The starting design is an antibody Fv directed at a glutaredoxin domain-containing protein from Planctomycetota.

Target sequence: MNPTGELLVFTQETCPKCDEAKKKLKAAGMEYKEIRVDTIEGRAEFALHISSINTTPAFYYNGAEYRKVEDVLKQRGK

Starting design: VH: QVHLQQSGAELLRPGTSVKMSCKASGYNTLIYRMGWTKQRPGHGLEWIGDIIIITGKTNYNEKFKGKATLTADKSSSTAYMQFSSLTSEDSAIYYCARATPDYFGLGTFAYWGQGTSVTVSS VL: DIILTQDELSNPVTSGESVSISCRSSKSLLDDDGDKQFNWFLQRPGQSPQLLIYLVSTRASGVSDRFSGSGSGTDFTLEISRVKAEDVGVYYCQQVLERPYTFGGGTKLEIK

Predicted structure:
Amino acid sequence: MNPTGELLVFTQETCPKCDEAKKKLKAAGMEYKEIRVDTIEGRAEFALHISSINTTPAFYYNGAEYRKVEDVLKQRGK
Amino acid sequence: QVHLQQSGAELLRPGTSVKMSCKASGYNTLIYRMGWTKQRPGHGLEWIGDIIIITGKTNYNEKFKGKATLTADKSSSTAYMQFSSLTSEDSAIYYCARATPDYFGLGTFAYWGQGTSVTVSS
Amino acid sequence: DIILTQDELSNPVTSGESVSISCRSSKSLLDDDGDKQFNWFLQRPGQSPQLLIYLVSTRASGVSDRFSGSGSGTDFTLEISRVKAEDVGVYYCQQVLERPYTFGGGTKLEIK
């Protein structure tokens, strides 16, 4: 189980949507841990946190998974 | 090398239940999604749902919620699918399949079991 | 649910010819994010489905370069060059863009 308050961002190589999401997080001042699913270790982390999402980027925050960075930003401060 | 061994054929009566299995062997089998697909003659292929063996987390096709239950046993690398309240419409071949290791194909199933034939008769 | 429609081939195919198999989607599979979650499978008689193509045009491991996929939006095509006896079976398209994942009804390839 990921610690409360840590945002995990699952990404892969050559992913414009991943790059855009990271820019939005940086602009919002939201810290995160990037996990590359194009590694065995990252794919294992993905499996441990993400069950329903088949695309990157994917986000895990406060016990829930998200497809869109905007939905993660809405959870900030809760 | 990935290999999926499914349980044997089942002949069942309406109103009963069945639990079929899919044992995975090969490297990294616990971390990739294991999907289930139904094939009836003349009806093609229907995705039922999937499960990650190491976590037990599931996704279901809404059509099969309440009908199918997906579980897993990580110690034996085995996925299970149980059908309840069987009818003749559940007569089909059921396949398990494991997702591709390719990180670009996260939802795509590359390795398939041999299928489990289920026949529901009165 | 996204409905995928495959046409029948009107006639058996002569060995050595090329054939095109089409698949049309009820909804564009090109979203704002550019995802290409579209696959082709072959099911030979008496066998389990075999993944041929994923991500629209990427051949699965061990699949002959005689198979190529293309398309975008709602229209997708599988091309099979120099058709052989081993290509006989039913070809299914599949979208995995959004749940429930759905398959086309299948296109049967027969050789005369």

Binder residues are marked HC (heavy chain) or LC (light chain) and numbered sequentially along each chain; unmarked residues belong to the target. All structures and binding outcomes here are computed, not measured.

CDR-H3 lies across Gln12, Val37, Asp38, Arg43 and Phe46, while CDR-H1 and CDR-H2 follow the helix bearing Arg43, Ala47 and Leu48 into the loop at Ser51. The light chain reaches Ser52, Asn54 and Lys17. Each design is built on the template, the best sequence so far.

## Design 1

HC Tyr103→Ser/Leu106→Ser shortens two CDR-H3 side chains. The tyrosine rests on Gln12, Val37 and Asp38, the leucine on Arg43, Phe46, Asn54 and Thr55. The predicted effect on binding is unfavorable. No reliable pose emerges, but lost nonpolar surface is a plausible cause.

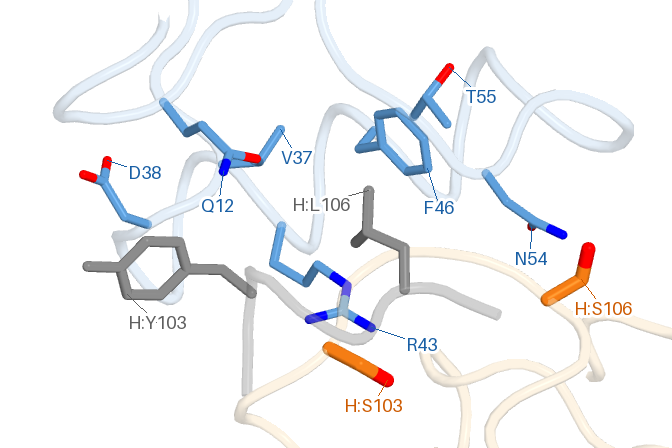
HC Tyr103→Ser/Leu106→Ser is overlaid on the template pose, with old side chains gray, new ones orange, and target residues including Val37 and Phe46 blue. Only one of the repeated predictions is pictured each time, with dashes for its possible hydrogen bonds; the text goes by what most predictions agree on, which may be fewer bonds.

## Design 2

HC Leu106→Gln changes only the leucine against Phe46. The variant's predicted affinity decreases. Its placement is uncertain, though a polar amide probably suits the aromatic neighbor less well.

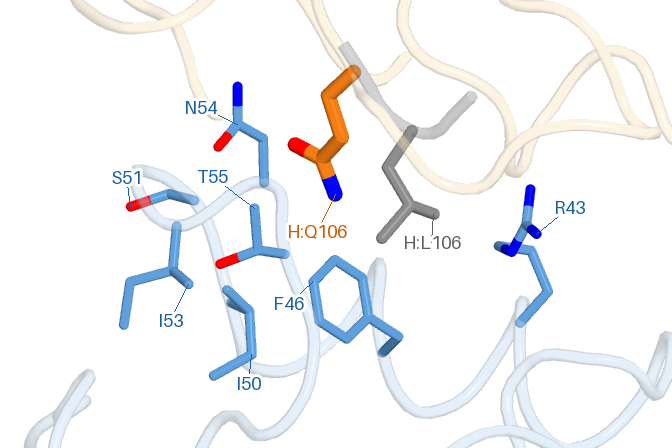
HC Leu106→Gln appears beside Arg43, Phe46 and Asn54.

## Design 3

Here HC Thr100→Trp/Leu106→His alters the same leucine and a threonine whose backbone hydrogen-bonds to Arg43. Modelled binding is diminished. The new contacts are unresolved; either tryptophan's bulk or histidine's polarity could be responsible.

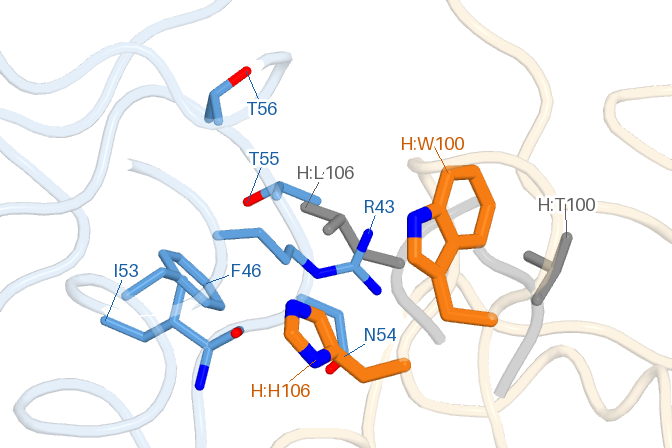
HC Thr100→Trp/Leu106→His is overlaid on the template pose near Arg43 and Phe46.

## Design 4

HC Arg33→His/Lys57→Tyr replaces an arginine hydrogen-bonded to the Ser51 backbone and a lysine lying against that serine. The computed verdict is unfavorable. No dependable structure results, but histidine may be too short to keep the bond.

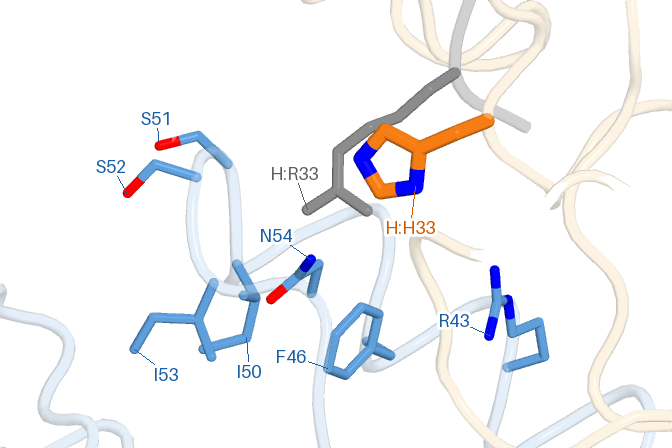
HC Arg33→His is shown with Ser51, Ile53 and Asn54.

## Design 5

HC Thr55→Val exchanges a hydroxyl for a methyl where CDR-H2 touches Leu48. Predicted affinity falls. Valine would seem a natural partner for leucine, and without a trustworthy pose the loss is unexplained.

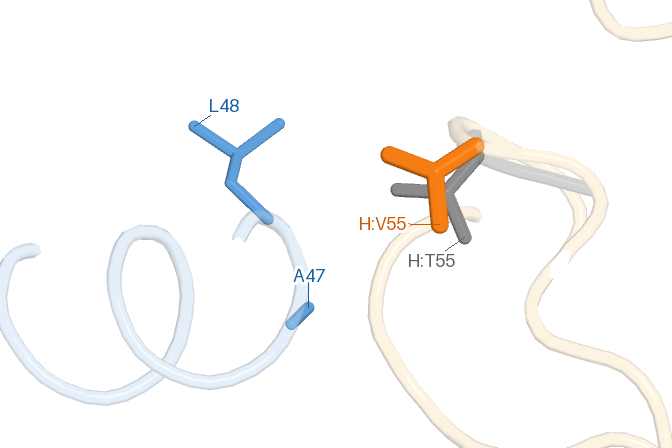
HC Thr55→Val is overlaid on the template pose beside Ala47 and Leu48.

## Design 6

Here HC Tyr32→Asp replaces a CDR-H1 ring that leans on Arg43. Modelled binding is essentially unaffected, and the template stays. Aspartate forms a salt bridge with Arg43, perhaps just repaying the lost packing. Contact with Thr55 passes from HC Leu106 to LC Gln37.

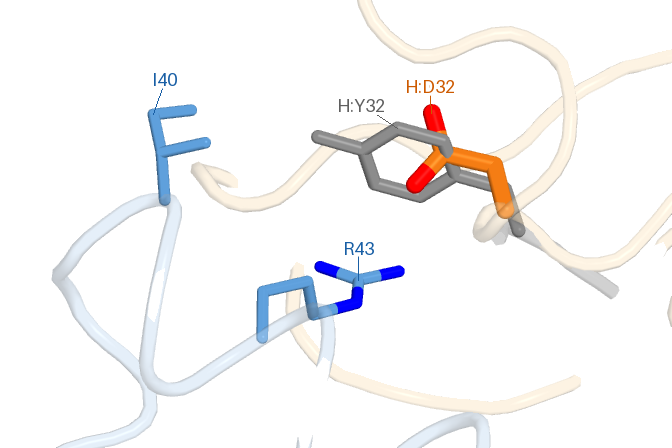
HC Tyr32→Asp appears with Ile40 and Arg43.

## Design 7

HC Arg33→Thr changes only the CDR-H1 arginine that bonds to the Ser51 backbone. The prediction is unfavorable. The geometry is uncertain, but threonine, like histidine, lacks arginine's reach, which probably matters here.

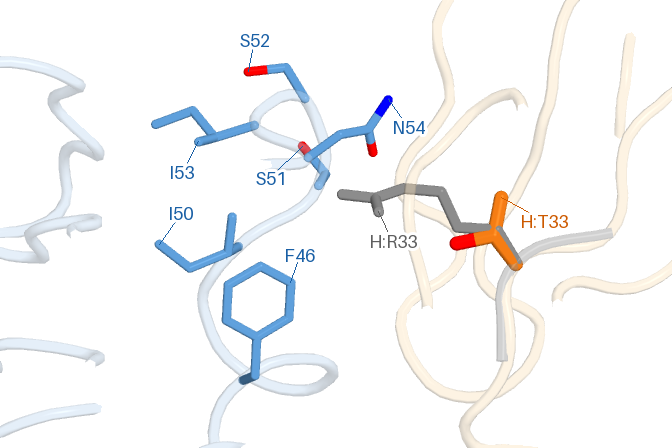
HC Arg33→Thr is overlaid on the template pose near Ser51 and Asn54.

## Design 8

HC Tyr103→Glu puts an acid in place of the ring on Gln12, Val37 and Asp38. Expected affinity decreases. The complex cannot be placed reliably, though repulsion from Asp38 is a reasonable inference.

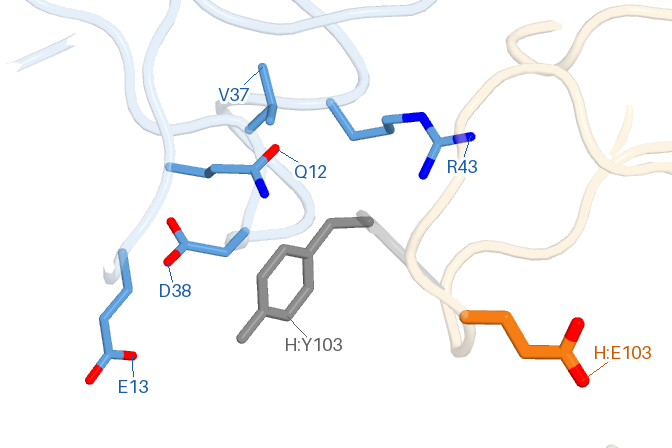
HC Tyr103→Glu is overlaid on the template pose near Gln12, Glu13 and Asp38.

## Design 9

Here LC Asp35→Asn/Arg99→Leu is examined. The aspartate pairs with Lys17; the arginine hydrogen-bonds to the Ser52 backbone but lies near the like-charged Arg67. Predicted binding is diminished. With no settled pose, one can only suppose that lost polar contacts outweigh any relief of repulsion.

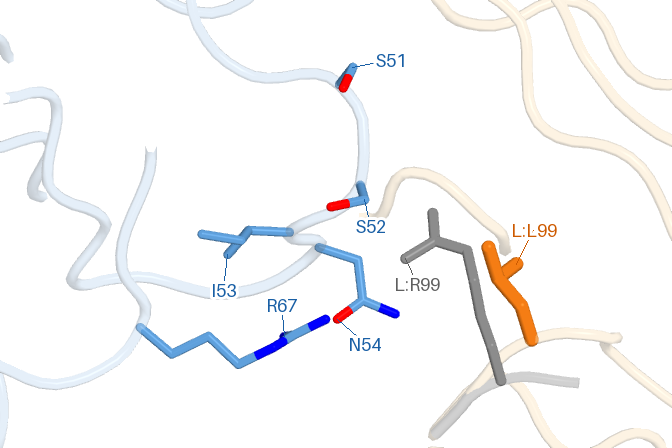
LC Arg99→Leu is shown with Ser52 and Arg67.

## Design 10

HC Ile52→Leu/Leu106→Met makes conservative replacements against Ala47 and the Phe46 patch, respectively. The computed effect is unfavorable. The new packing is undetermined, but since both residues remain hydrophobic, shape may matter at one or both sites.

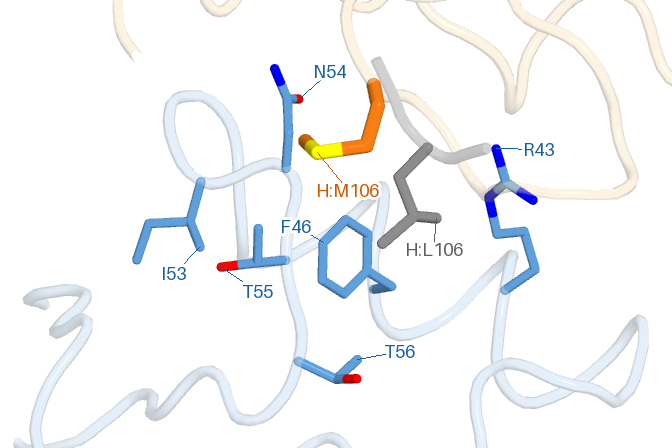
HC Leu106→Met is overlaid on the template pose beside Phe46 and Thr55.

## Design 11

HC Tyr103→Ser/LC Asp33→Asn removes the ring beside Val37 and a charge paired with Lys17. Predicted affinity is roughly maintained, so the starting design remains the template. Serine only grazes Arg43, and asparagine touches Lys17 without a salt bridge. Either both old side chains are dispensable or the effects cancel.

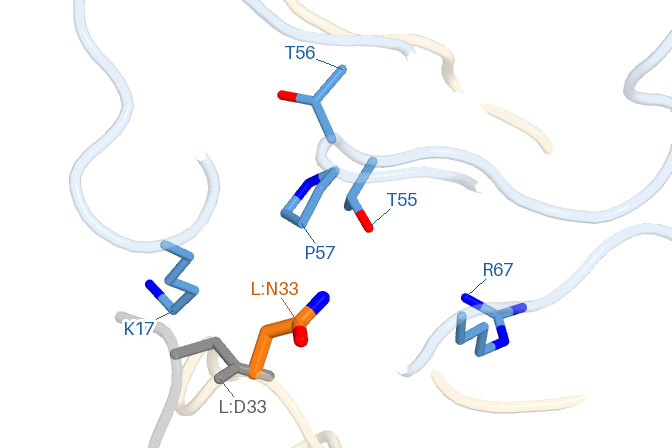
LC Asp33→Asn appears with Lys17, Thr55 and Thr56.

## Design 12

Here HC Ile52→Phe/Pro101→Asp replaces the isoleucine on Ala47 and a proline whose backbone bonds to Arg43. Modelled binding is greatly enhanced, and this design becomes the template.

Phenylalanine spans Phe46 and Ala47, whereas aspartate makes no lasting contact. HC Ile31 gains Ala47 and HC Phe104 gains Val37 and Arg43, while HC Tyr103 leaves Gln12 and HC Leu106 leaves Arg43 and Thr55. Broader aromatic packing on the helix is a likely explanation, but removing proline may also let CDR-H3 resettle; the two contributions are not separated.

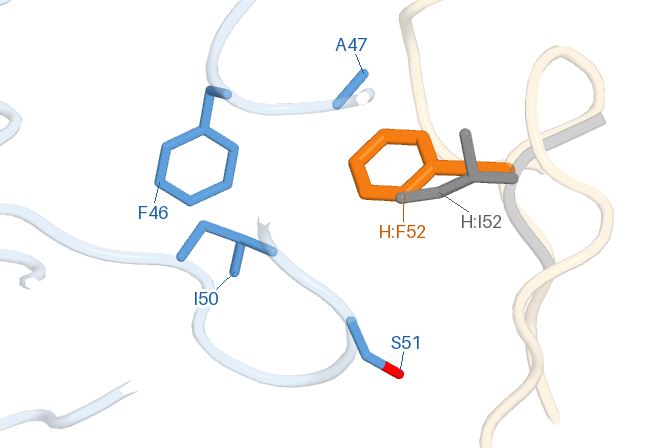
HC Ile52→Phe is shown with Phe46 and Ala47.

## Design 13

LC Asp33→Asn, now alone, neutralizes a CDR-L1 residue salt-bridged to Lys17. The prediction is favorable, and the replacement joins the template. Asparagine nestles against Cys15, Pro16 and Lys17 and hydrogen-bonds to the backbones of Lys17 and Thr56. An amide both donates and accepts hydrogen bonds and is cheaper to bury than a carboxylate, which probably suits this site. Design 11, with a different heavy chain, lacks these bonds.

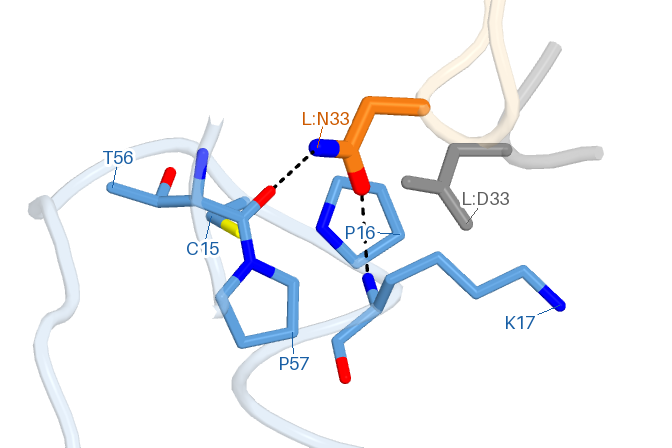
LC Asp33→Asn appears among Cys15, Pro16, Lys17 and Thr56.

## Design 14

HC Ile54→Met/Tyr103→Trp changes an isoleucine on Ala47 and Leu48 and a tyrosine that now only brushes Arg43. Predicted affinity decreases sharply. Methionine keeps only Leu48, whose backbone gains a bond from HC Lys57. Tryptophan reaches Gln12, Val37 and Asp38, but HC Phe104 loses Val37 and Arg43, and HC Ile31 loses Ala47. The larger ring may displace its neighbor, and poorer coverage of Ala47 may also cost.

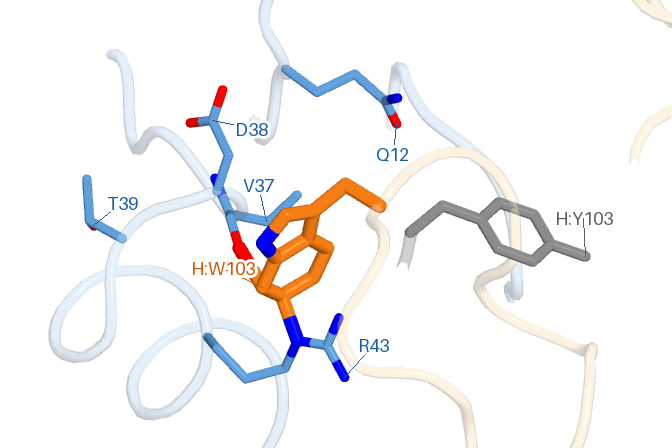
HC Tyr103→Trp is shown with Gln12, Val37 and Asp38.

## Design 15

Here HC Tyr103→Phe removes just the hydroxyl from the ring skimming Arg43. Computed binding is diminished. Phenylalanine contacts Val37, Arg43 and Thr56, and the HC Asp101 backbone bonds to Arg43. However, HC Phe104 trades Val37 and Arg43 for Gln12, and HC Ile31 loses Ala47. The adjacent rings may be competing for one surface.

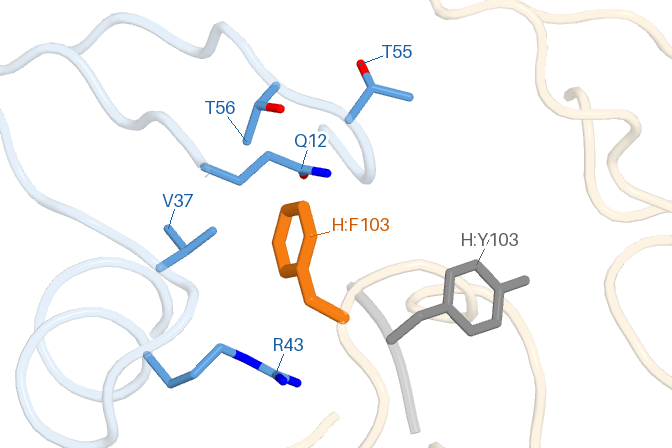
HC Tyr103→Phe appears with Val37, Arg43 and Thr56.

## Design 16

HC Tyr103→Ser/Phe104→Lys replaces both rings. The tyrosine hardly meets Arg43, whereas the phenylalanine covers Val37, Arg43, Phe46 and Asn54 through Thr56. The predicted effect is favorable, and both replacements are kept.

Serine hydrogen-bonds to Gln12 through backbone and side chain and touches Val37 and Asp38. Lysine lies along Gln12 and bonds to the Thr14 backbone. Arg43 regains HC Leu106 and backbone bonds from HC Thr100 and HC Asp101, although HC Ile31 loses Ala47. Together, the replacements probably relieve crowding and match this polar edge.

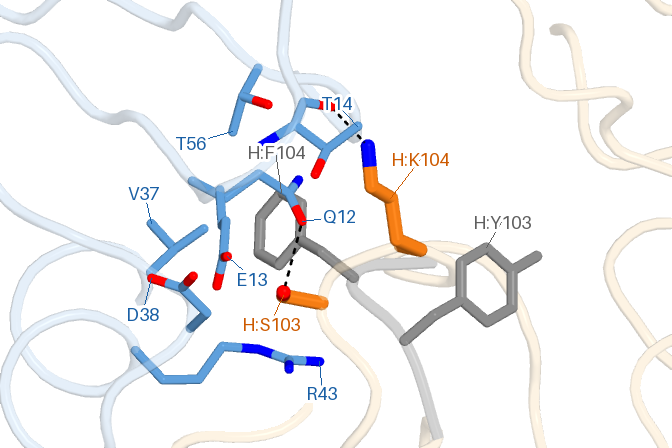
HC Tyr103→Ser/Phe104→Lys is shown with Gln12, Thr14, Val37 and Asp38.

## What the target favors

Design 16 is the best overall and is predicted to bind far better than the start. It carries HC Ile52→Phe/Pro101→Asp/Tyr103→Ser/Phe104→Lys and LC Asp33→Asn.

Final design: VH: QVHLQQSGAELLRPGTSVKMSCKASGYNTLIYRMGWTKQRPGHGLEWIGDIFIITGKTNYNEKFKGKATLTADKSSSTAYMQFSSLTSEDSAIYYCARATDDSKGLGTFAYWGQGTSVTVSS VL: DIILTQDELSNPVTSGESVSISCRSSKSLLDDNGDKQFNWFLQRPGQSPQLLIYLVSTRASGVSDRFSGSGSGTDFTLEISRVKAEDVGVYYCQQVLERPYTFGGGTKLEIK

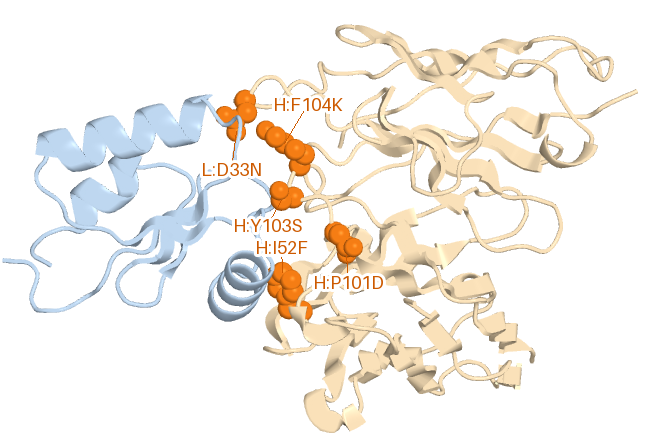
The final complex shows the target in pale blue, the binder in pale orange, and replaced side chains as orange spheres.

The predictions favor a hydrophobic center on Phe46 and Ala47, with phenylalanine at HC 52, leucine at HC 106 and probably isoleucine at HC 54. Around it they favor side chains that hydrogen-bond to the target's backbone: HC Arg33, HC Asn59 and LC Arg99 along the Ser51 loop, and a neutral amide at LC 33 beside Lys17. CDR-H3 fares best holding Arg43 through its own backbone and presenting serine and lysine at HC 103 and 104 to Gln12 and Thr14. The retained heavy-chain replacements are supported only as pairs.

The predictions discourage polar residues at HC 106, shorter ones at HC 33, valine at HC 55, and glutamate or a more hydrophobic ring at HC 103. A new salt bridge or extra packing is not automatically a gain, especially when it displaces a neighbor's contacts.